# Nanobody variants against a Lactococcus methylase

The target is a methylase from Lactococcus.

Target sequence: MILVNSAMMQKEIIELLEENGFKHTKKQGLKLFFETPTDDATTDAAMAKQLIKGSSFGAAVFFNVSVV

Starting nanobody sequence: EVQLVESGGGLVQPGRSLTLSCAASGFTGSKSVLGWYRQAPGKQRELVALIARLFTIYADSVKGRFTISRDNAKNSIYLQMNSLRPEDTALYYCAKIDWVLEGGRGGRYKYWGQGTQVTVSS

The two are predicted to dock like this:
Amino acid sequence: MILVNSAMMQKEIIELLEENGFKHTKKQGLKLFFETPTDDATTDAAMAKQLIKGSSFGAAVFFNVSVV
Amino acid sequence: EVQLVESGGGLVQPGRSLTLSCAASGFTGSKSVLGWYRQAPGKQRELVALIARLFTIYADSVKGRFTISRDNAKNSIYLQMNSLRPEDTALYYCAKIDWVLEGGRGGRYKYWGQGTQVTVSS
């Protein structure tokens, strides 16, 4: 499971990650929780970070991604 | 009904190449997360390569030698295996990863094919 912290573009982050094998499970304020496509959450977290950074909205978003 | 059919396995010498194919039916492969797994005798099934909409993942042991690809017109994925080594010997499975509520909240399903044997030996 990974945690994405972002105050902005939460709907867009959810849509982007779900298109790429992640599953949004819950939201707690600024925290978005996702199940990962593989059993290697560290690798999948790095991919989630790269996906958000490389997106059309990623330059406008302050965020972090962690394994939880 | 989801079906995955692997082909292309065989016996090859070390250093040679082989291409595996996986024909998918019962779903749109281009909108799915698909991958290749392998299982050597006495070992657990392990991820080899995964292809999602915007990224691929490779196991460290195959990076630079194997390439996963997708052909949307044929609803198929492929695994190009170059510079094969004896430790690549395994039963190779095509897999689909699905979250669509079939295992409930947080459930990750893998749909599997029957597998295709790859043997790398002198």
């Amino acid at each position: 499971m990974i945690l994405v912290n972002s105050a902005m573009m939460q709907k867009e982050i959810i849509e982007l990650l779900e298109e790429n094998g992640f599953k949004h499970t819950k939201k707690q304020g600024l925290k978005l929780f996702f199940e990962t496509p593989t059993d290697d959450a560290t690798t999948d977290a790095a991919m989630a970070k790269q996906l958000i950074k490389g997106s059309s909205f990623g330059a406008a978003v302050f965020f972090n991604v962690s394994v939880v | 009904e989801v079906q995955l059919v692997e082909s292309g396995g065989g016996l090859v010498q070390p250093g040679r190449s082989l291409t595996l194919s996986c024909a998918a039916s019962g779903f749109t492969g281009s909108k799915s997360v698909l991958g290749w797994y392998r299982q050597a005798p006495g070992k657990q099934r392990e991820l080899v390569a995964l292809i999602a909409r915007l990224f691929t993942i490779y196991a460290d042991s195959v990076k630079g030698r194997f390439t996963i690809s997708r052909d949307n017109a044929k609803n198929s994925i492929y695994l190009q295996m170059n510079s094969l080594r004896p430790e690549d010997t395994a039963l190779y499975y095509c897999a689909k990863i699905d979250w669509v509520l079939e295992g409930g909240r947080g459930g990750r399903y893998k749909y599997w094919g029957q597998g295709t044997q790859v043997t790398v030996s002198s």

All structures and binding outcomes here are computed, and none has been measured.

## Trial 1: p.Leu54Ile

In the binder's CDR2, Leu54 makes a backbone hydrogen bond to target Asn20 and rests against Asn20 and Leu51. Isoleucine is predicted to diminish binding sharply, and the variant cannot be placed reliably. Branching next to the backbone may fit this loop poorly.

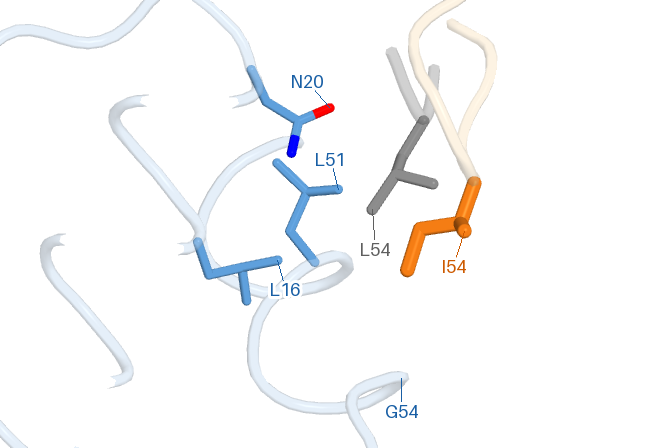
Close-up of p.Leu54Ile, with the old side chain gray, the new one orange, and target Leu16, Asn20 and Leu51 blue. These views use one predicted model apiece and draw its polar contacts as dashes; the description keeps to bonds found in a majority of the models.

## Trial 2: p.Phe55Met

Phe55 in CDR2 lies against target Asn20, Phe22, Met47 and Leu51. Methionine is expected to enhance affinity, and this variant becomes the parent. Met55 keeps the contacts except Phe22, while binder Ile57 loses target Thr43. A flexible nonpolar chain may settle against the helices more easily than a rigid ring.

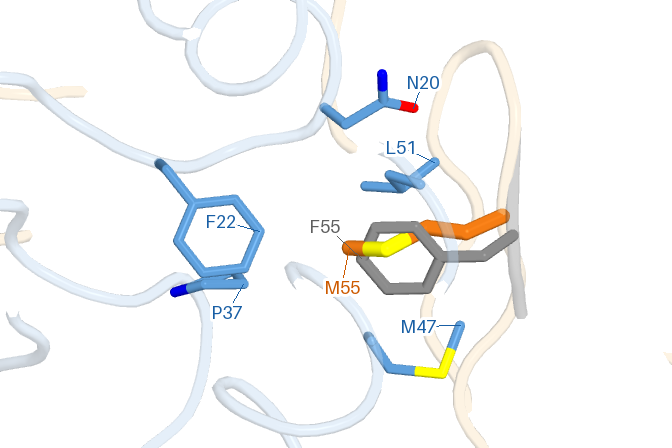
The p.Phe55Met replacement beside target Asn20, Phe22, Met47 and Leu51.

## Trial 3: p.Trp99Leu

Trp99 in CDR3 hydrogen-bonds to the backbone of target Gly21 and touches Gly21, Phe22, Lys23, Glu35 and Thr36. Leucine leaves predicted affinity about level, so the parent stays.

Leu99 loses the hydrogen bond and the Glu35 contact, but binder Leu101 reaches target Thr25 and binder Arg108 forms a salt bridge with Glu35. These gains may offset the losses.

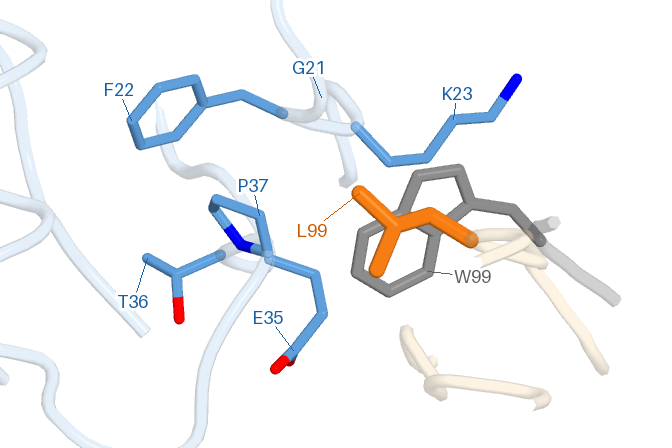
The p.Trp99Leu replacement with target Gly21, Phe22, Lys23 and Thr36.

## Trial 4: p.Leu101Phe

Leu101 in CDR3 leans on target Lys23. Phenylalanine is expected to make little difference to affinity and is not kept. It touches the same lysine, so the ring apparently adds nothing useful.

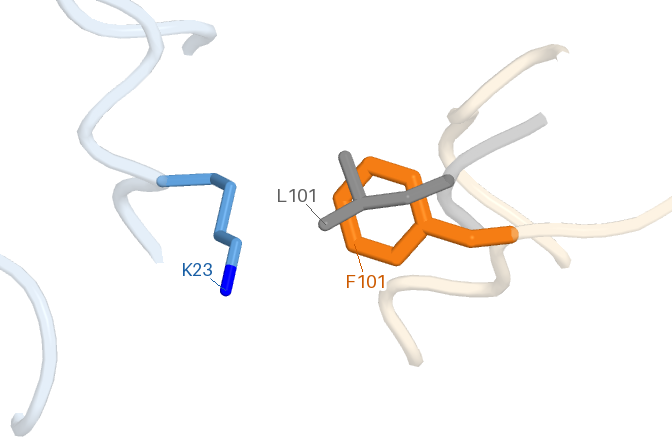
The p.Leu101Phe replacement next to target Lys23.

## Trial 5: p.Trp99Asn

Asparagine replaces binder Trp99, which spans target Gly21 to Lys23, Glu35 and Thr36. This is expected to reduce affinity greatly, and no dependable binding arrangement emerges. A small polar side chain probably cannot cover the surface as tryptophan or leucine does.

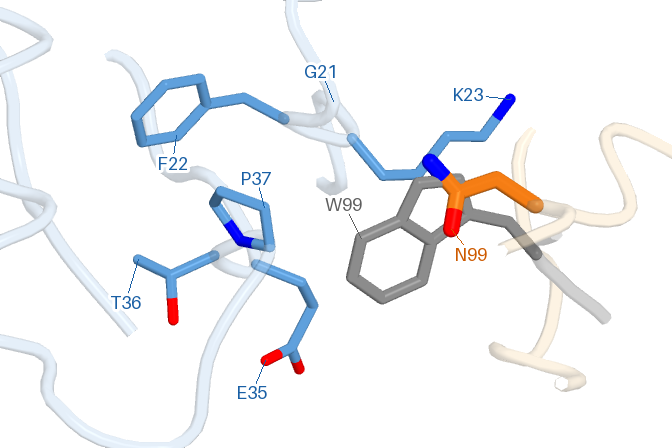
The p.Trp99Asn variant laid onto the parent's pose, near target Gly21, Lys23 and Glu35.

## Trial 6: p.Trp99Tyr

Binder Trp99, with its hydrogen bond to target Gly21, now gives way to another aromatic residue. Tyrosine is predicted to diminish binding, and tryptophan stays.

Tyr99 hydrogen-bonds to the backbones of target Gly21 and Thr36 and touches Gly21, Lys23 and Glu35, while binder Val33 also meets Gly21. These contacts do not readily explain the decline.

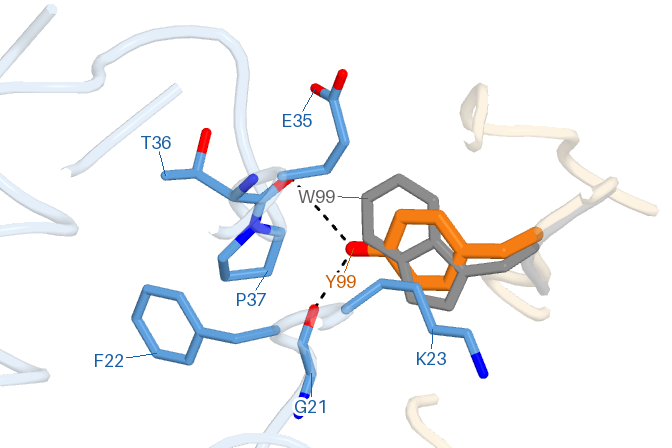
The p.Trp99Tyr replacement among target Gly21, Lys23, Glu35 and Thr36.

## Trial 7: p.Ile97Val, p.Trp99Glu and p.Arg108Ser

In CDR3, Ile97 grazes target Pro37, and Trp99 covers the patch around target Gly21. Binder Arg108 hydrogen-bonds to the backbones of target Thr36 and Thr38, lies against Pro37 and Thr38, and forms a salt bridge with Asp39. Together, the replacements are expected to reduce affinity and are dropped.

The nanobody docks differently: Val97 meets target Gln50, Glu99 engages target Ala46, Lys49 and Gln50, and Ser108 hydrogen-bonds to target Lys53. The original anchoring seems lost, though no single replacement can be blamed.

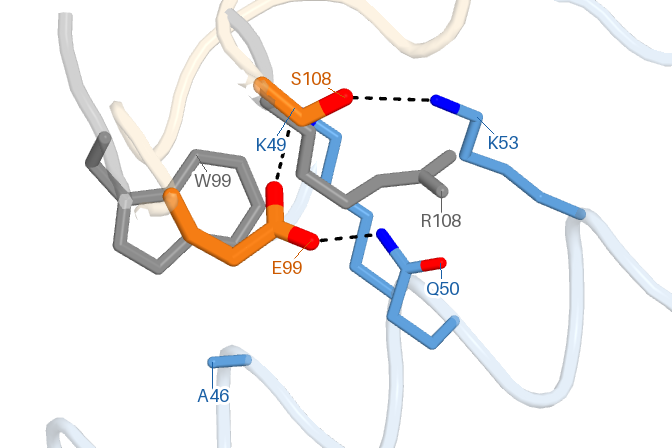
The p.Trp99Glu and p.Arg108Ser replacements, with the parent laid onto the new pose by target Ala46, Lys49, Gln50 and Lys53.

## Trial 8: p.Met55Val

Met55 in CDR2 touches the target's helical residues Asn20, Met47 and Leu51. Valine is predicted to diminish binding severely, leaving no trustworthy model of the complex. Although nonpolar, it is probably too short or too branched to fill this space.

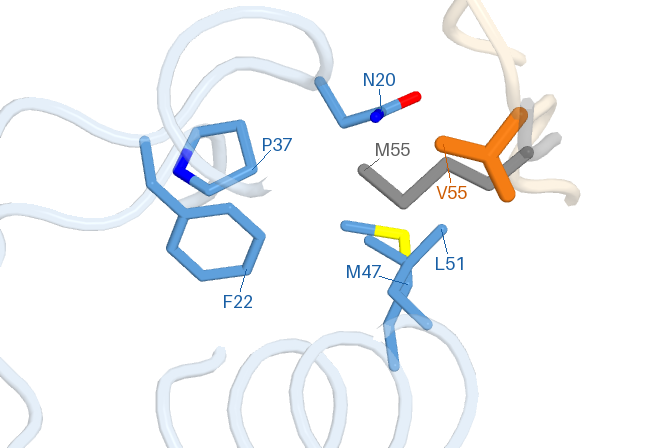
The p.Met55Val replacement near target Asn20, Met47 and Leu51.

## Trial 9: p.Met55Asn

The same binder methionine, set against target Asn20, Met47 and Leu51, becomes asparagine. Expected affinity falls steeply, so Met55 remains. The variant's placement is uncertain, but a short polar amide likely suits the greasy Met47 and Leu51 poorly.

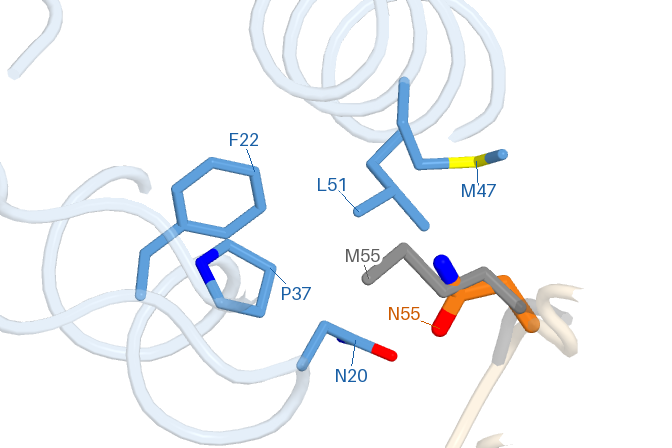
The p.Met55Asn replacement near target Asn20, Met47 and Leu51.

## Trial 10: p.Gly106Lys

Gly106 in CDR3 has no lasting contact with the target. With lysine, predicted binding is essentially unchanged, and the parent stands. Lys106 only brushes target His24, probably too lightly to matter.

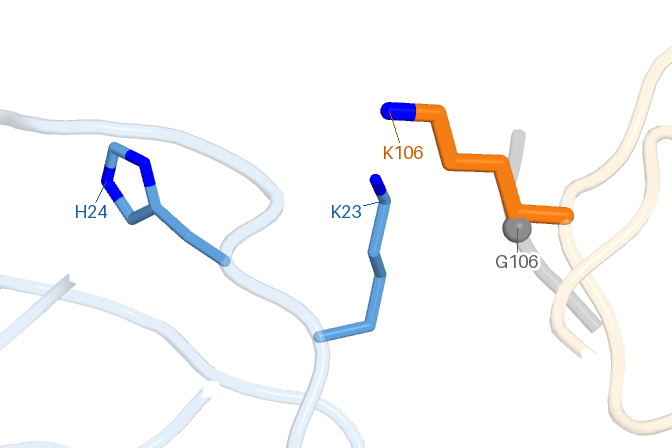
The p.Gly106Lys replacement beside target Lys23 and His24.

## Trial 11: p.Lys31Arg

Lys31 in CDR1 does not consistently reach the target. Arginine is expected to leave affinity much as it is and is not adopted. It keeps the positive charge and likewise finds no regular partner.

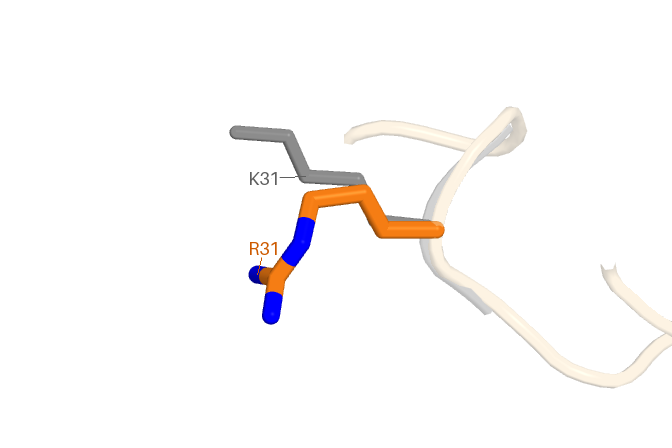
The p.Lys31Arg replacement, with no target residue close enough to draw.

## Trial 12: p.Gly106Trp

Binder Gly106, which has no side chain to offer the target, becomes tryptophan. This is predicted to boost binding greatly, making the variant the new parent.

Trp106 lies against Lys23 and Thr25 on a target strand. Its broad ring plausibly covers the hydrocarbon parts of those side chains, which neither glycine nor lysine manages here.

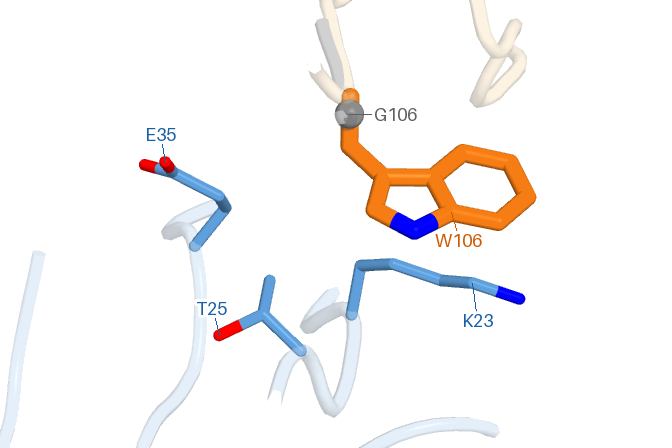
The p.Gly106Trp replacement with target Lys23, Thr25 and Glu35.

## Trial 13: p.Glu102Val

Glu102 in CDR3 makes no persistent target contact. Valine has little effect on expected affinity, so glutamate stays. Val102 also fails to engage the target, suggesting that the charge here matters little.

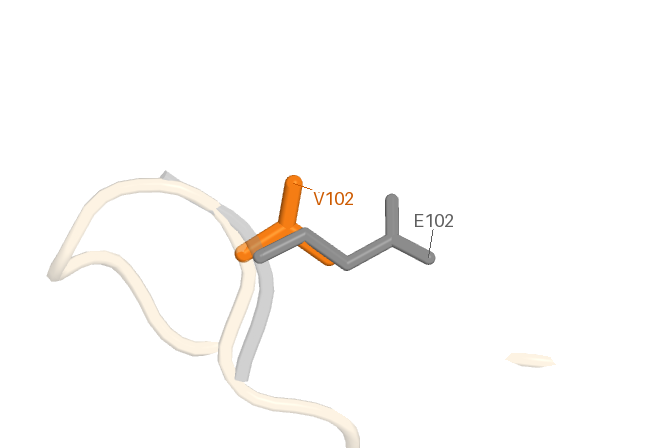
The p.Glu102Val replacement, with no target residue in drawing range.

## Trial 14: p.Leu54Ile, p.Ile57Leu and p.Arg108Leu

In CDR2, Leu54 makes its backbone hydrogen bond to target Asn20, and Ile57 touches target Met47. In CDR3, Arg108 holds the target loop from Thr36 to Asp39. The combination is predicted to diminish binding heavily and is set aside.

Ile54 keeps the hydrogen bond and touches target Leu51, and Leu57 still meets Met47. Binder Met55 gains a backbone hydrogen bond to Asn20 but loses the parent's contact with target Phe22. Leu108 retains only target Pro37. Losing arginine's polar bonds is a plausible cause, but p.Leu54Ile was damaging alone and may share the blame.

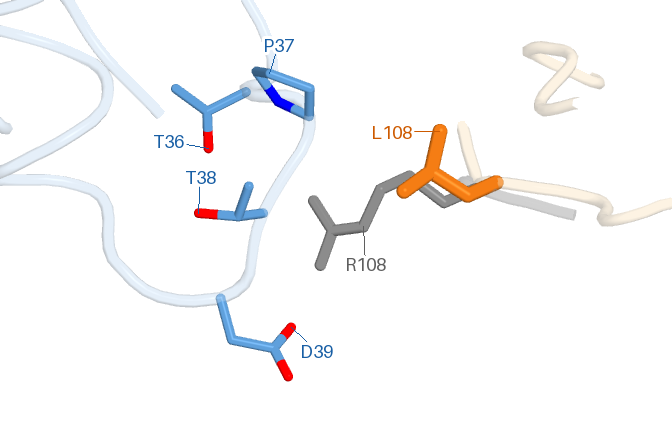
The p.Arg108Leu replacement along target Thr36, Pro37, Thr38 and Asp39.

## Trial 15: p.Gly29Val, p.Thr56Ile and p.Gly107Arg

Gly29 in CDR1 and Gly107 in CDR3 lack stable target contacts, while Thr56 in CDR2 skims target Met47. Jointly, the replacements are expected to enhance affinity, and all three enter the parent.

The new residues engage the target no more than the old ones, though binder Met55 now reaches target Pro37. Replacing glycines might stiffen the loops, but the contacts reveal neither a clear cause nor which replacement matters.

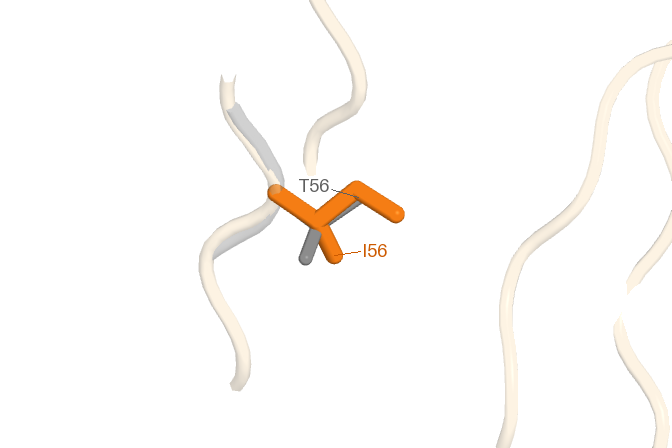
The p.Thr56Ile replacement, with no target residue near enough to show.

## Trial 16: p.Trp106Leu

Trp106 in CDR3 covers target Lys23 and Thr25. Leucine is expected to reduce affinity, so tryptophan is retained. Leu106 keeps Lys23 but trades Thr25 for Glu35, and binder Arg108 adds a hydrogen bond to the backbone of target Pro37. These additions apparently cannot make up for a wide ring across the strand.

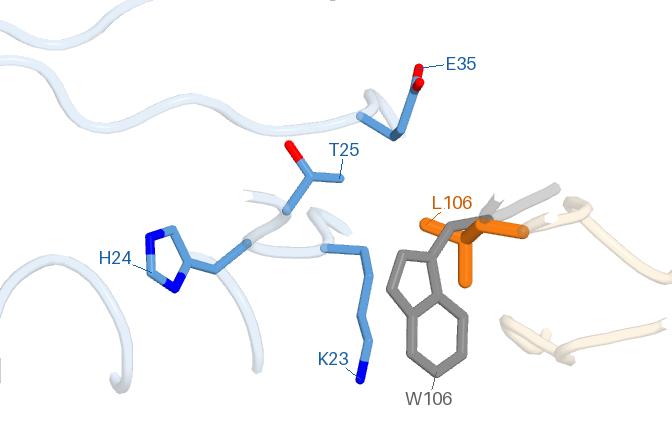
The p.Trp106Leu replacement with target Lys23, His24, Thr25 and Glu35.

## Trial 17: p.Arg53Lys

Arg53 in CDR2 rests against target Glu19, forms a salt bridge with it, and makes a backbone hydrogen bond to target Asn20. Predicted binding holds about steady with lysine, and the parent is kept. Lys53 preserves all these interactions, so either positive residue seems to serve.

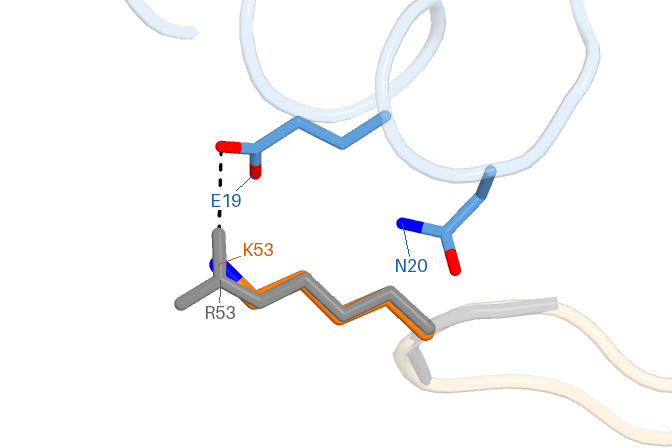
The p.Arg53Lys replacement beside target Glu19 and Asn20.

## Trial 18: p.Leu54Asp

In the parent's CDR2, Leu54 contributes just its backbone hydrogen bond to target Asn20. Aspartate is expected to give similar affinity and is not carried forward.

Asp54 keeps that bond, adds another to Asn20 and nestles against it, while binder Met55 loses target Pro37. Like leucine, aspartate is unbranched at its first side-chain carbon, suggesting that shape near the backbone matters more here than nonpolar character.

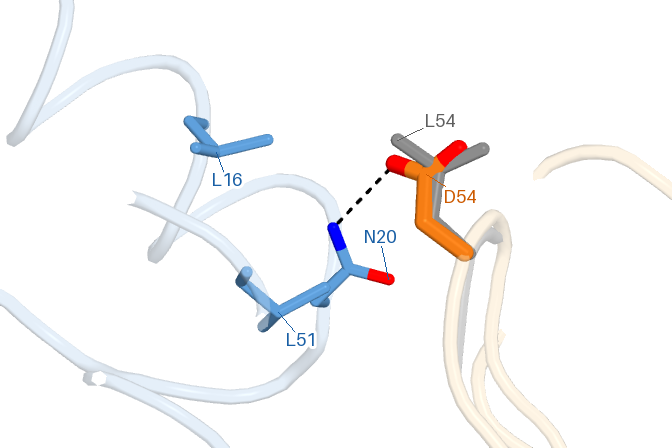
The p.Leu54Asp replacement near target Leu16, Asn20 and Leu51.

## The best design

The variant from trial 15 ranks highest, carrying p.Gly29Val, p.Phe55Met, p.Thr56Ile, p.Gly106Trp and p.Gly107Arg. It is predicted to bind far better than the starting nanobody, and its interface is modelled with confidence.

Final nanobody sequence: EVQLVESGGGLVQPGRSLTLSCAASGFTVSKSVLGWYRQAPGKQRELVALIARLMIIYADSVKGRFTISRDNAKNSIYLQMNSLRPEDTALYYCAKIDWVLEGGRWRRYKYWGQGTQVTVSS

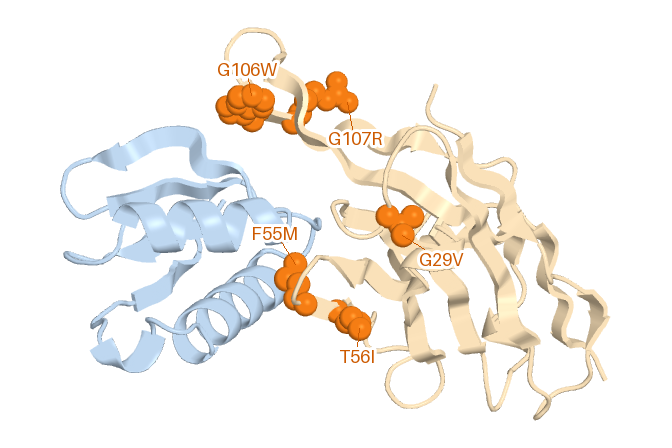
The whole final complex, with the target pale blue, the binder pale orange, and side chains that differ from the start as orange spheres.

## What this target wants from a binder

The predictions favor a binder that sets CDR2 against the target's helices. Binder position 53 can use arginine or lysine to pair with target Glu19, while Ala52 and backbone hydrogen bonds from positions 53 and 54 engage target Asn20. Position 54 accepts leucine or aspartate. Position 55 does best with methionine, whose long, flexible, nonpolar chain reaches target Met47 and Leu51, with binder Ile57 alongside.

In CDR3, the predictions favor tryptophan or leucine at position 99, by target Gly21 and Lys23, and tryptophan at 106, across target Lys23 and Thr25. Binder Arg108 bonds to the target loop from Thr36 to Asp39, where framework Leu47 also touches Thr38. That arginine looks worth keeping, although it is never replaced alone. Binder Val29, Ile56 and Arg107 are supported only as a group.

The replacements tried at binder positions 31, 101 and 102 hardly move predicted binding. The ones the predictions advise against are isoleucine at 54, valine or asparagine at 55, asparagine or tyrosine at 99, and giving up the tryptophan at 106.